User: The target is an eL8/eL30/eS12/Gadd45 ribosomal protein domain-containing protein from bacteria: MNEAKIRTLLGLARRARKLAVGASAVEAHLRKQAIYLILLAEDAGANKERKLQNQLTSLQLKCPVIRYANKHDLGEILNHPDVAIIGVLDRHFADGIIMHAHFDGK

The starting nanobody is: QVQLQESGGGLVQAGGSLRLSCAVSGSLSDIILLDWYRQAPGKQRELVASLNRFGETLYADSVKGRFTITRDNAKNTVYLQMNSLKPEDTAVYYCHALDIWATRLFGEDQYWGQGTQVTVSS

The two are predicted to dock like this:
């Protein structure tokens, strides 16, 4: 995982207003089929994970989900206290993040 | 379901070139990444090159500048052009596809080819 590149892409996506921040915003954008990637904090908790699984199943959505960072780190990137879940609203940013999360080398 | 079939491996002298092909069949609309991995005897499988749907590429440092991953969408084929080959490039090379459902929450749907042997002699 190339964490520096992922952080850069998240910062760019935030400035471009291409992030849904928090459970309510993510749920709203899922209903519009506007999310291309979900980032879930590693410490988000089993209840949030189960709720997300249920939402995706209920809406019959194909949306990739990646565990990334913790709530504090995501909050720092987004200038918000503790963020458990983020939706990426742009396919180009989403695919770039997935690629750098998948990559195990340098 | 996605199916991957590699071809183009063989024996080549150091400094030589090979082009590997990976024919991709099945539903391609769900594929996020197309990759080449390699595995030398006694070593772990390693990512060599990666290509996403927008044409962005990543390369392992050991092959950067020598290898090029490309895709021909009309032929549904992924290529690995390998130039300036070295004996340490000797490995079985695998084509790999990452599906949109390949997430850490829902399990991974990954597709692997059977592999093709590349042998680089001194």
């Amino acid at each position: 995982m190339n964490e520096a590149k992922i952080r850069t892409l998240l910062g760019l996506a935030r400035r471009a207003r291409k992030l849904a921040v928090g459970a309510s915003a993510v749920e709203a954008h899922l209903r519009k089929q506007a999310i291309y990637l979900i980032l879930l904090a590693e410490d988000a908790g089993a209840n949030k994970e189960r709720k997300l699984q249920n939402q995706l199943t209920s809406l019959q959505l194909k949306c990739p989900v990646i565990r990334y960072a913790n709530k504090h780190d995501l909050g720092e990137i987004l200038n918000h206290p503790d963020v458990a879940i983020i939706g990426v609203l742009d396919r180009h940013f989403a695919d770039g993040i997935i690629m750098h999360a998948h990559f195990d080398g340098k | 379901q996605v199916q991957l079939q590699e071809s183009g491996g063989g024996l080549v002298q150091a400094g030589g070139s090979l082009r590997l092909s990976c024919a991709v069949s099945g539903s391609l609309s769900d594929i996020i990444l197309l990759d080449w991995y390699r595995q030398a005897p006694g070593k772990q499988r390693e990512l060599v090159a990666s290509l996403n749907r927008f044409g962005e590429t990543l390369y392992a440092d050991s092959v950067k500048g020598r290898f090029t991953i490309t895709r021909d969408n009309a032929k549904n084929t992924v290529y690995l052009q390998m130039n300036s080959l070295k004996p340490e490039d000797t490995a079985v090379y695998y084509c790999h596809a990452l599906d949109i459902w390949a997430t850490r929450l829902f399990g991974e749907d990954q597709y692997w080819g059977q592999g093709t042997q590349v042998t680089v002699s001194s």

Where do they meet?

Expert: With each chain numbered sequentially, CDR2, part of CDR1 and the framework cover the target's largely helical R91–F103 stretch. CDR3 reaches target K62–R67 and the E49–L56 helix. Structures and outcomes here all come from computation, not experiment.

User: What do S50K, Y59S and L98N do to this starting reference?

Expert: S50 and Y59 graze target M99 and F103 respectively, while L98 rests against H102. The design ranks worse. K50 reaches target M99, H102 and F103, but N98 loses contact, and binder D35 and Y37 lose their hydrogen bonds to H102. Those losses may outweigh the gains.

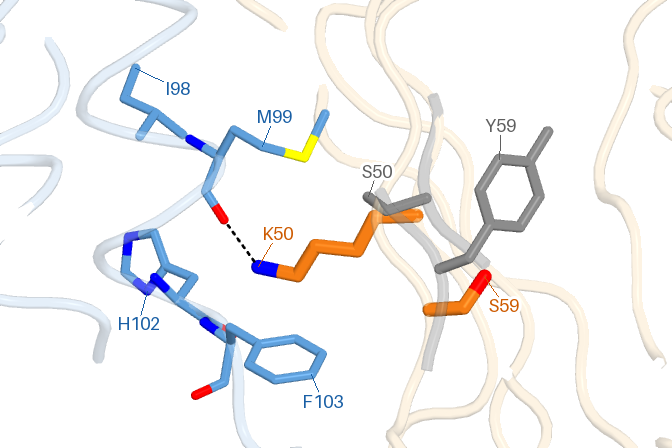
S50K and Y59S near target M99, H102 and F103, with old side chains gray, new ones orange and target residues blue. Only one of the repeated predictions is pictured each time, with dashes for its possible hydrogen bonds; only those that persist from model to model count as bonds in the text.

User: And L105M?

Expert: L105 lies against target E49 and V65. The mutation is predicted to be tolerated, leaving the reference unchanged. Methionine, similarly hydrophobic, keeps both contacts.

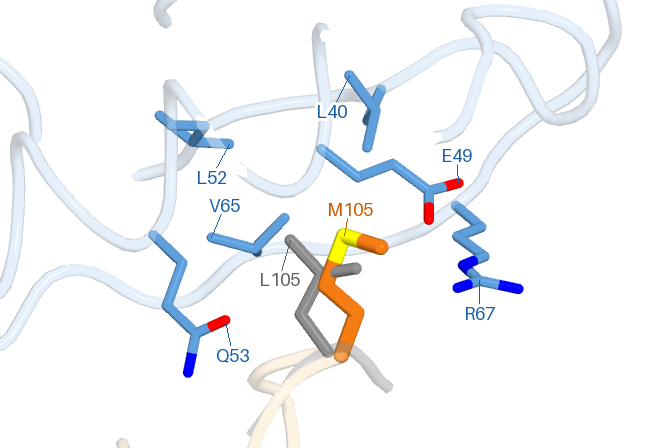
L105M near target E49 and V65.

User: What about L33V, R53T and L105E?

Expert: L33 touches target M99 and H102, R53 forms a salt bridge with D95 near the like-charged R91, and L105 meets E49 and V65. The design ranks about the same and is not kept. V33 retains target H102, while T53 and the E105 backbone hydrogen-bond to D95 and Q53 respectively, perhaps offsetting lost contacts.

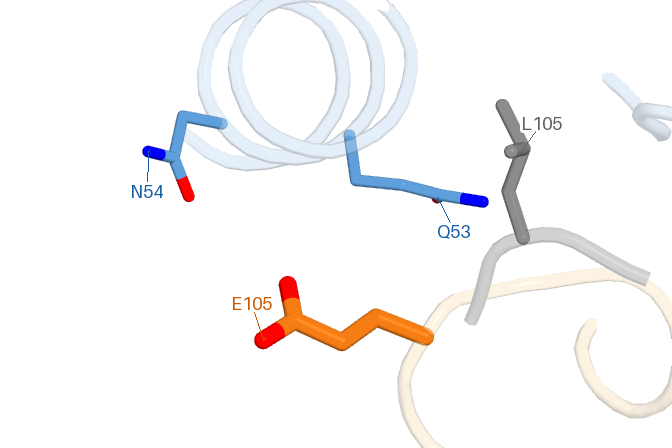
L105E near target Q53 and N54, with the old binder overlaid on the new pose.

User: W101S with G107D?

Expert: In CDR3, W101 leans on target K62, and G107 has no steady partner. The modelled interface improves, making this the reference. S101 only brushes target K62 and C63, and D107 makes no lasting contact, so the contacts do not explain the gain.

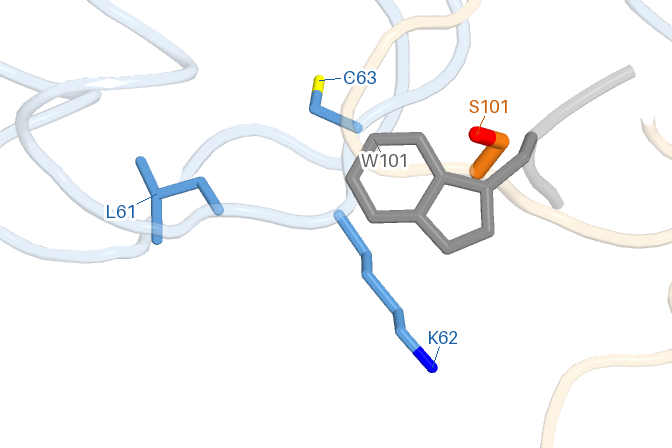
W101S near target K62 and C63.

User: D30G with L58G?

Expert: D30 forms a salt bridge with target K62, and L58 covers M99, H100 and F103. The calculation disfavors the pair. G30 loses contact and G58 keeps little, so either missing side chain could be responsible.

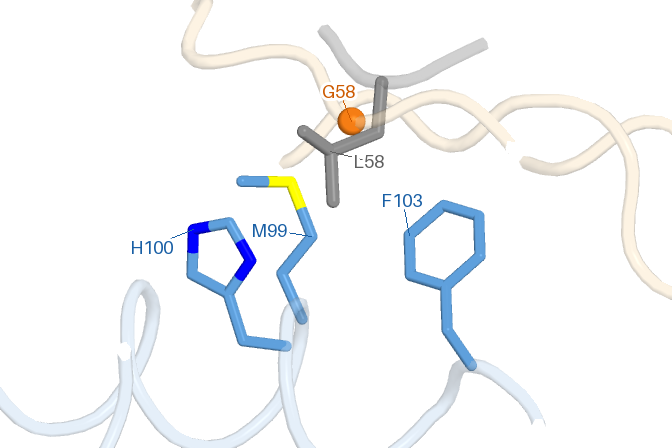
L58G near target M99, H100 and F103.

User: How about L33R and T57V?

Expert: L33 sits against target M99 and H102, while T57 skims M99. The modelled interface deteriorates sharply. R33 touches target M99 and F103 and hydrogen-bonds to the I98 backbone, but V57 has no steady contact, the pose shifts, and binder D35 and Y37 lose their bonds to H102. A long, charged side chain may suit this hydrophobic patch poorly.

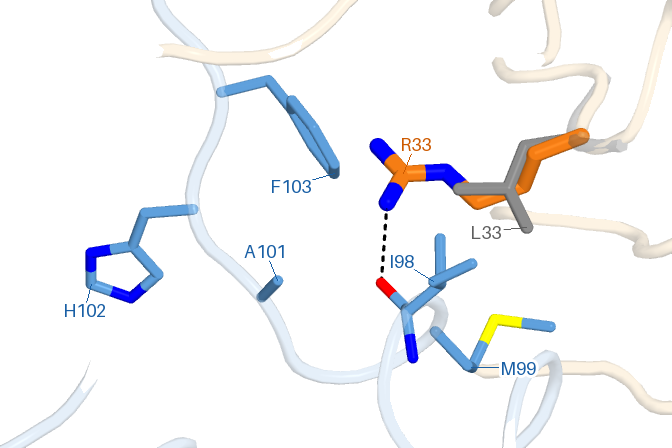
L33R near target I98, M99 and F103.

User: T103V, R104K and F106Y?

Expert: These CDR3 residues only graze the target, around E49, Q53 and V65. The design is computed to be neutral, so the reference stays. V103 gains packing with target P64 and a backbone hydrogen bond to V65, without evident net benefit, while K104 and Y106 remain peripheral.

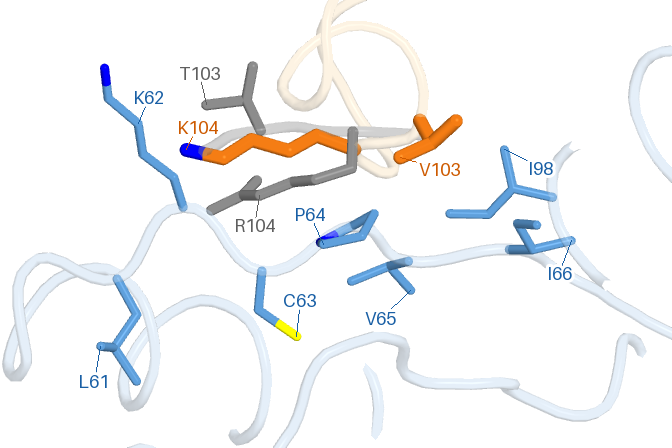
T103V and R104K near target P64 and V65, with the old binder overlaid on the new pose.

User: F54N, L58R and R104K?

Expert: F54 contacts target R91, H92 and D95, L58 covers M99, H100 and F103, and R104 brushes Q53 and V65. The ranking hardly moves, and the reference stands. N54 hydrogen-bonds to target H92, and K104 stays marginal. R58 keeps leucine's partners, plausibly through its aliphatic stem.

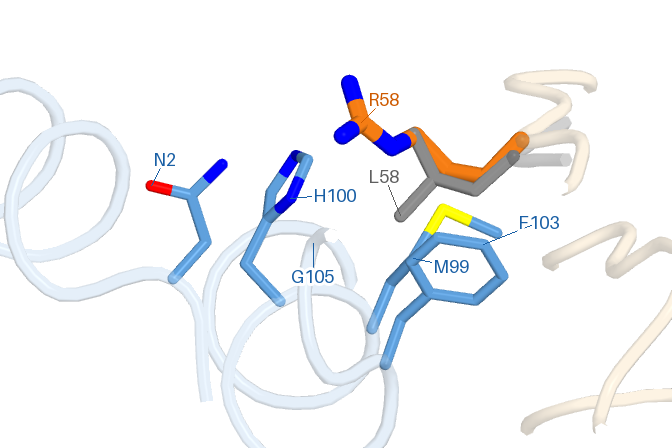
L58R near target M99, H100 and F103.

User: What does N52G do alone?

Expert: N52, in CDR2, presses against target M99. The design ranks far better and becomes the reference. G52 hardly touches the target, but the pose shifts: binder I32 gains target P64, and L33 gains I98 and F103. Binder R53 leaves the like-charged R91, while D35 and Y37 lose their bonds to H102. Removing the side chain probably lets neighboring residues settle into better packing.

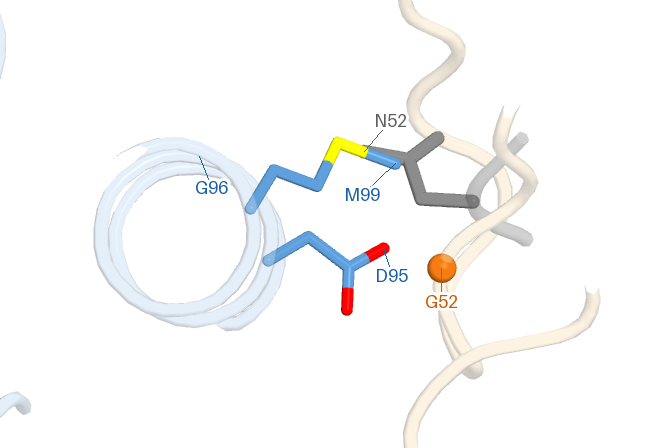
N52G near target D95, G96 and M99.

User: I32L, F106L and E108L?

Expert: I32 touches target P64 and I98. F106 now contacts target L40, E49, L52, Q53, V65 and R67, while E108 skims V65, I66 and H102. The combination is predicted to be advantageous and is the new reference. L32 and L108 meet target P64. L106 keeps target E49, L52 and Q53 and hydrogen-bonds through its backbone to R67. Binder D107 gains a salt bridge to R67 as D30 loses its own to K62. Better CDR3 anchoring may be the reason, though no mutation is isolated.

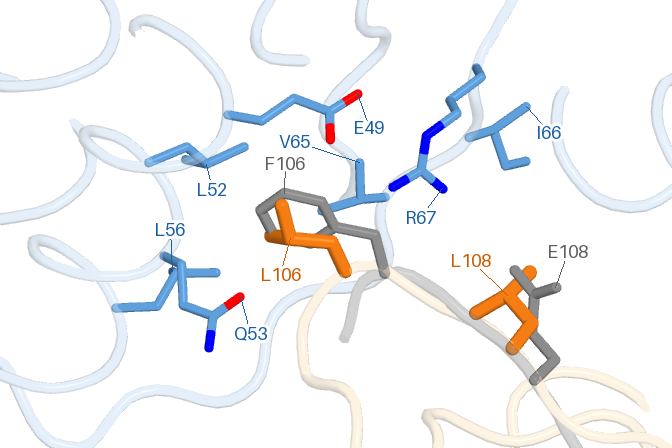
F106L and E108L near target E49, Q53 and R67.

User: L32Y, E56L and L108V?

Expert: Both leucines touch target P64. E56 hydrogen-bonds to target H92 and contacts D95 and M99. The design is computed to be unfavorable. Y32 adds target I98, V108 moves to H102, and L56 cannot form the H92 bond. Losing that polar link may contribute.

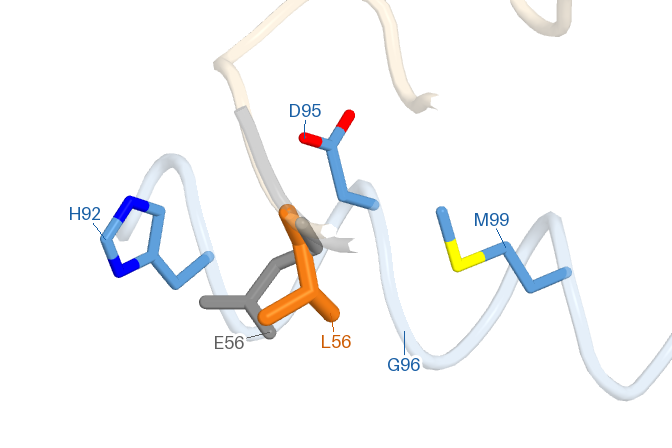
E56L near target H92, D95 and M99.

User: L51S with G55R?

Expert: L51 grazes target M99, and the G55 backbone hydrogen-bonds to D95. The pair is predicted to be tolerated but is not carried forward. Both contacts persist, probably because neither depends much on the side chain.

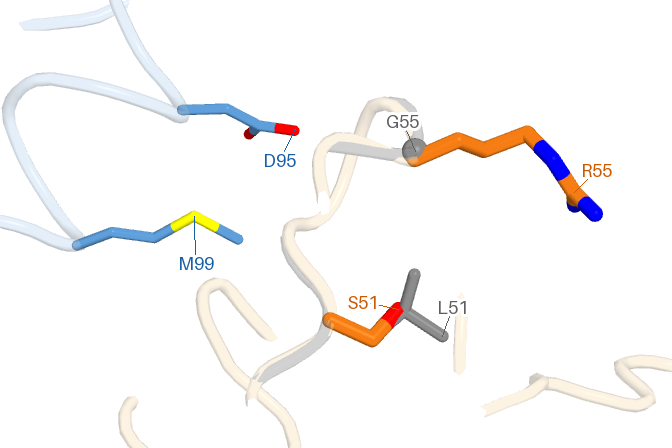
G55R and L51S near target D95 and M99.

User: F54D with E56K?

Expert: F54 lies against target Y36, R91 and D95, and E56 against H92, D95 and M99. The modelled interface deteriorates. D54 hydrogen-bonds to target H92 but brings negative charge beside D95, while K56 nearly disengages. Repulsion and lost contacts are both plausible causes.

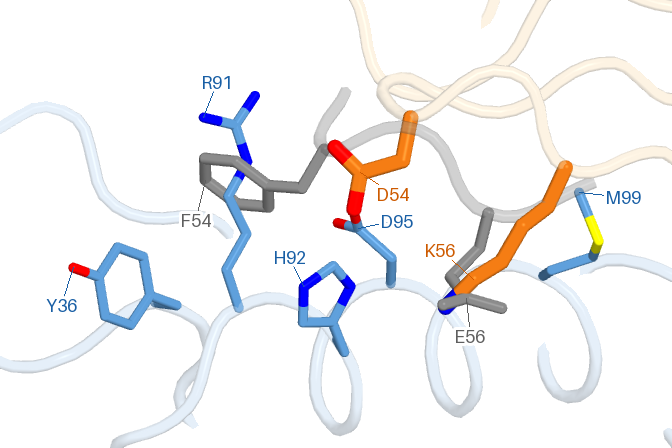
F54D and E56K near target Y36, H92 and D95.

User: I100A with L106V?

Expert: I100 spans target K62, C63 and P64, while L106 engages E49, L52, Q53 and R67. This design ranks worse. A100 loses contact, V106 shifts to target V65–R67, and binder D107 loses its salt bridge. The shorter side chains may hold CDR3 less well.

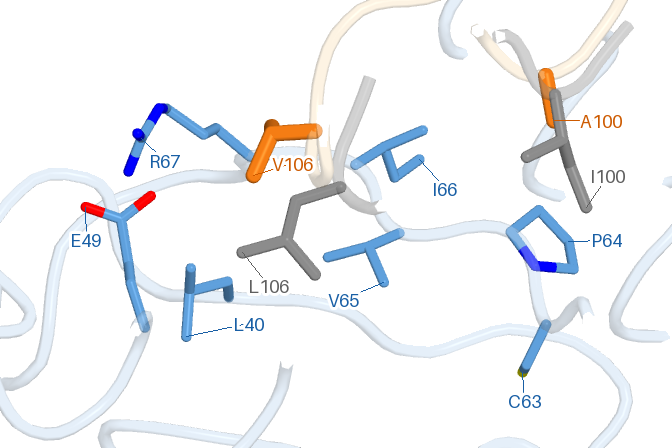
L106V and I100A near target P64, V65 and R67.

User: L58V, L98V and I100Y?

Expert: L58 covers target M99, H100 and F103, L98 touches H102, and I100 spans K62–P64. The set is disfavored by the calculation. V98 and Y100 keep those partners, but V58 retains only target F103, which binder L33 and Y37 release. Reduced coverage of this patch is a likely cost.

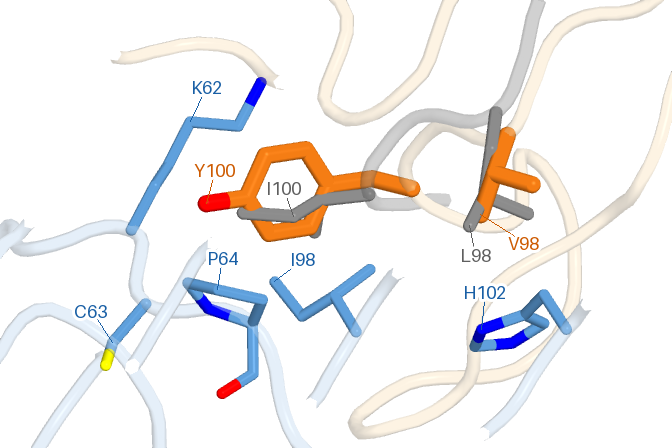
I100Y and L98V near target K62, P64 and H102.

User: R53G, D107L and L108K?

Expert: The R53 backbone bonds to target D95, D107 pairs with R67, and L108 touches P64. The mutations are predicted to be damaging together. G53 keeps its bond and K108 finds the target V65 backbone, but the salt bridge and binder L106's bond to R67 disappear, which may explain the decline.

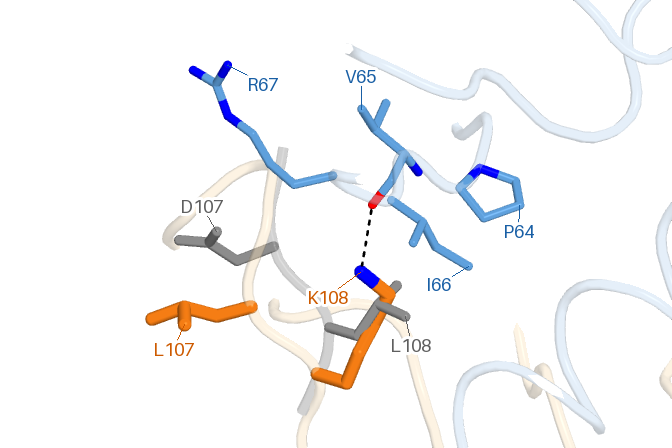
L108K and D107L near target P64, V65 and R67.

User: S50P, G52P and F54S?

Expert: S50 touches target F103, G52 skims D95 and M99, and F54 meets Y36, R91 and D95. The design ranks far worse. Both prolines contact target M99 and S54 hydrogen-bonds to D95, but binder L33 loses I98 and M99, and R53 loses its backbone bond. Rigid prolines may distort CDR2, compounding the loss of the aromatic ring.

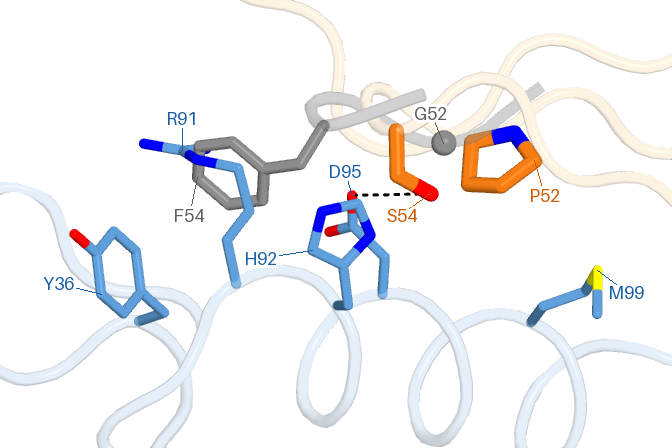
F54S and G52P near target Y36, D95 and M99.

User: Which design is best overall?

Expert: The one carrying I32L, N52G, W101S, F106L, G107D and E108L ranks far better than the start, with a confidently predicted interface: QVQLQESGGGLVQAGGSLRLSCAVSGSLSDILLLDWYRQAPGKQRELVASLGRFGETLYADSVKGRFTITRDNAKNTVYLQMNSLKPEDTAVYYCHALDISATRLLDLDQYWGQGTQVTVSS

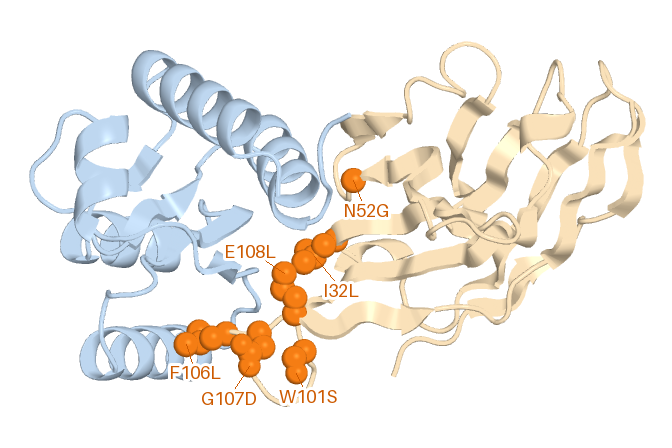
The final complex, with the target pale blue, the binder pale orange and mutated side chains as orange spheres.

User: What does this target want from a binder?

Expert: The predictions favor nonpolar coverage of target I98, M99 and F103 by binder L33 and L58, although arginine also appears tolerated at 58. In CDR2 they favor glycine at 52, the only gain traced to a single mutation. In the resulting pose, the backbone of 53–56 bonds to target D95, F54 lies against Y36, and E56 bonds to H92. In CDR3 they favor sizeable hydrophobic residues at 100, 106 and 108, with D107 facing target R67.

Designs with arginine at binder 33, prolines at 50 and 52, aspartate at 54 with lysine at 56, or shortened side chains at 58 or 100 are disfavored. These warnings come from combined mutations, so each is tentative.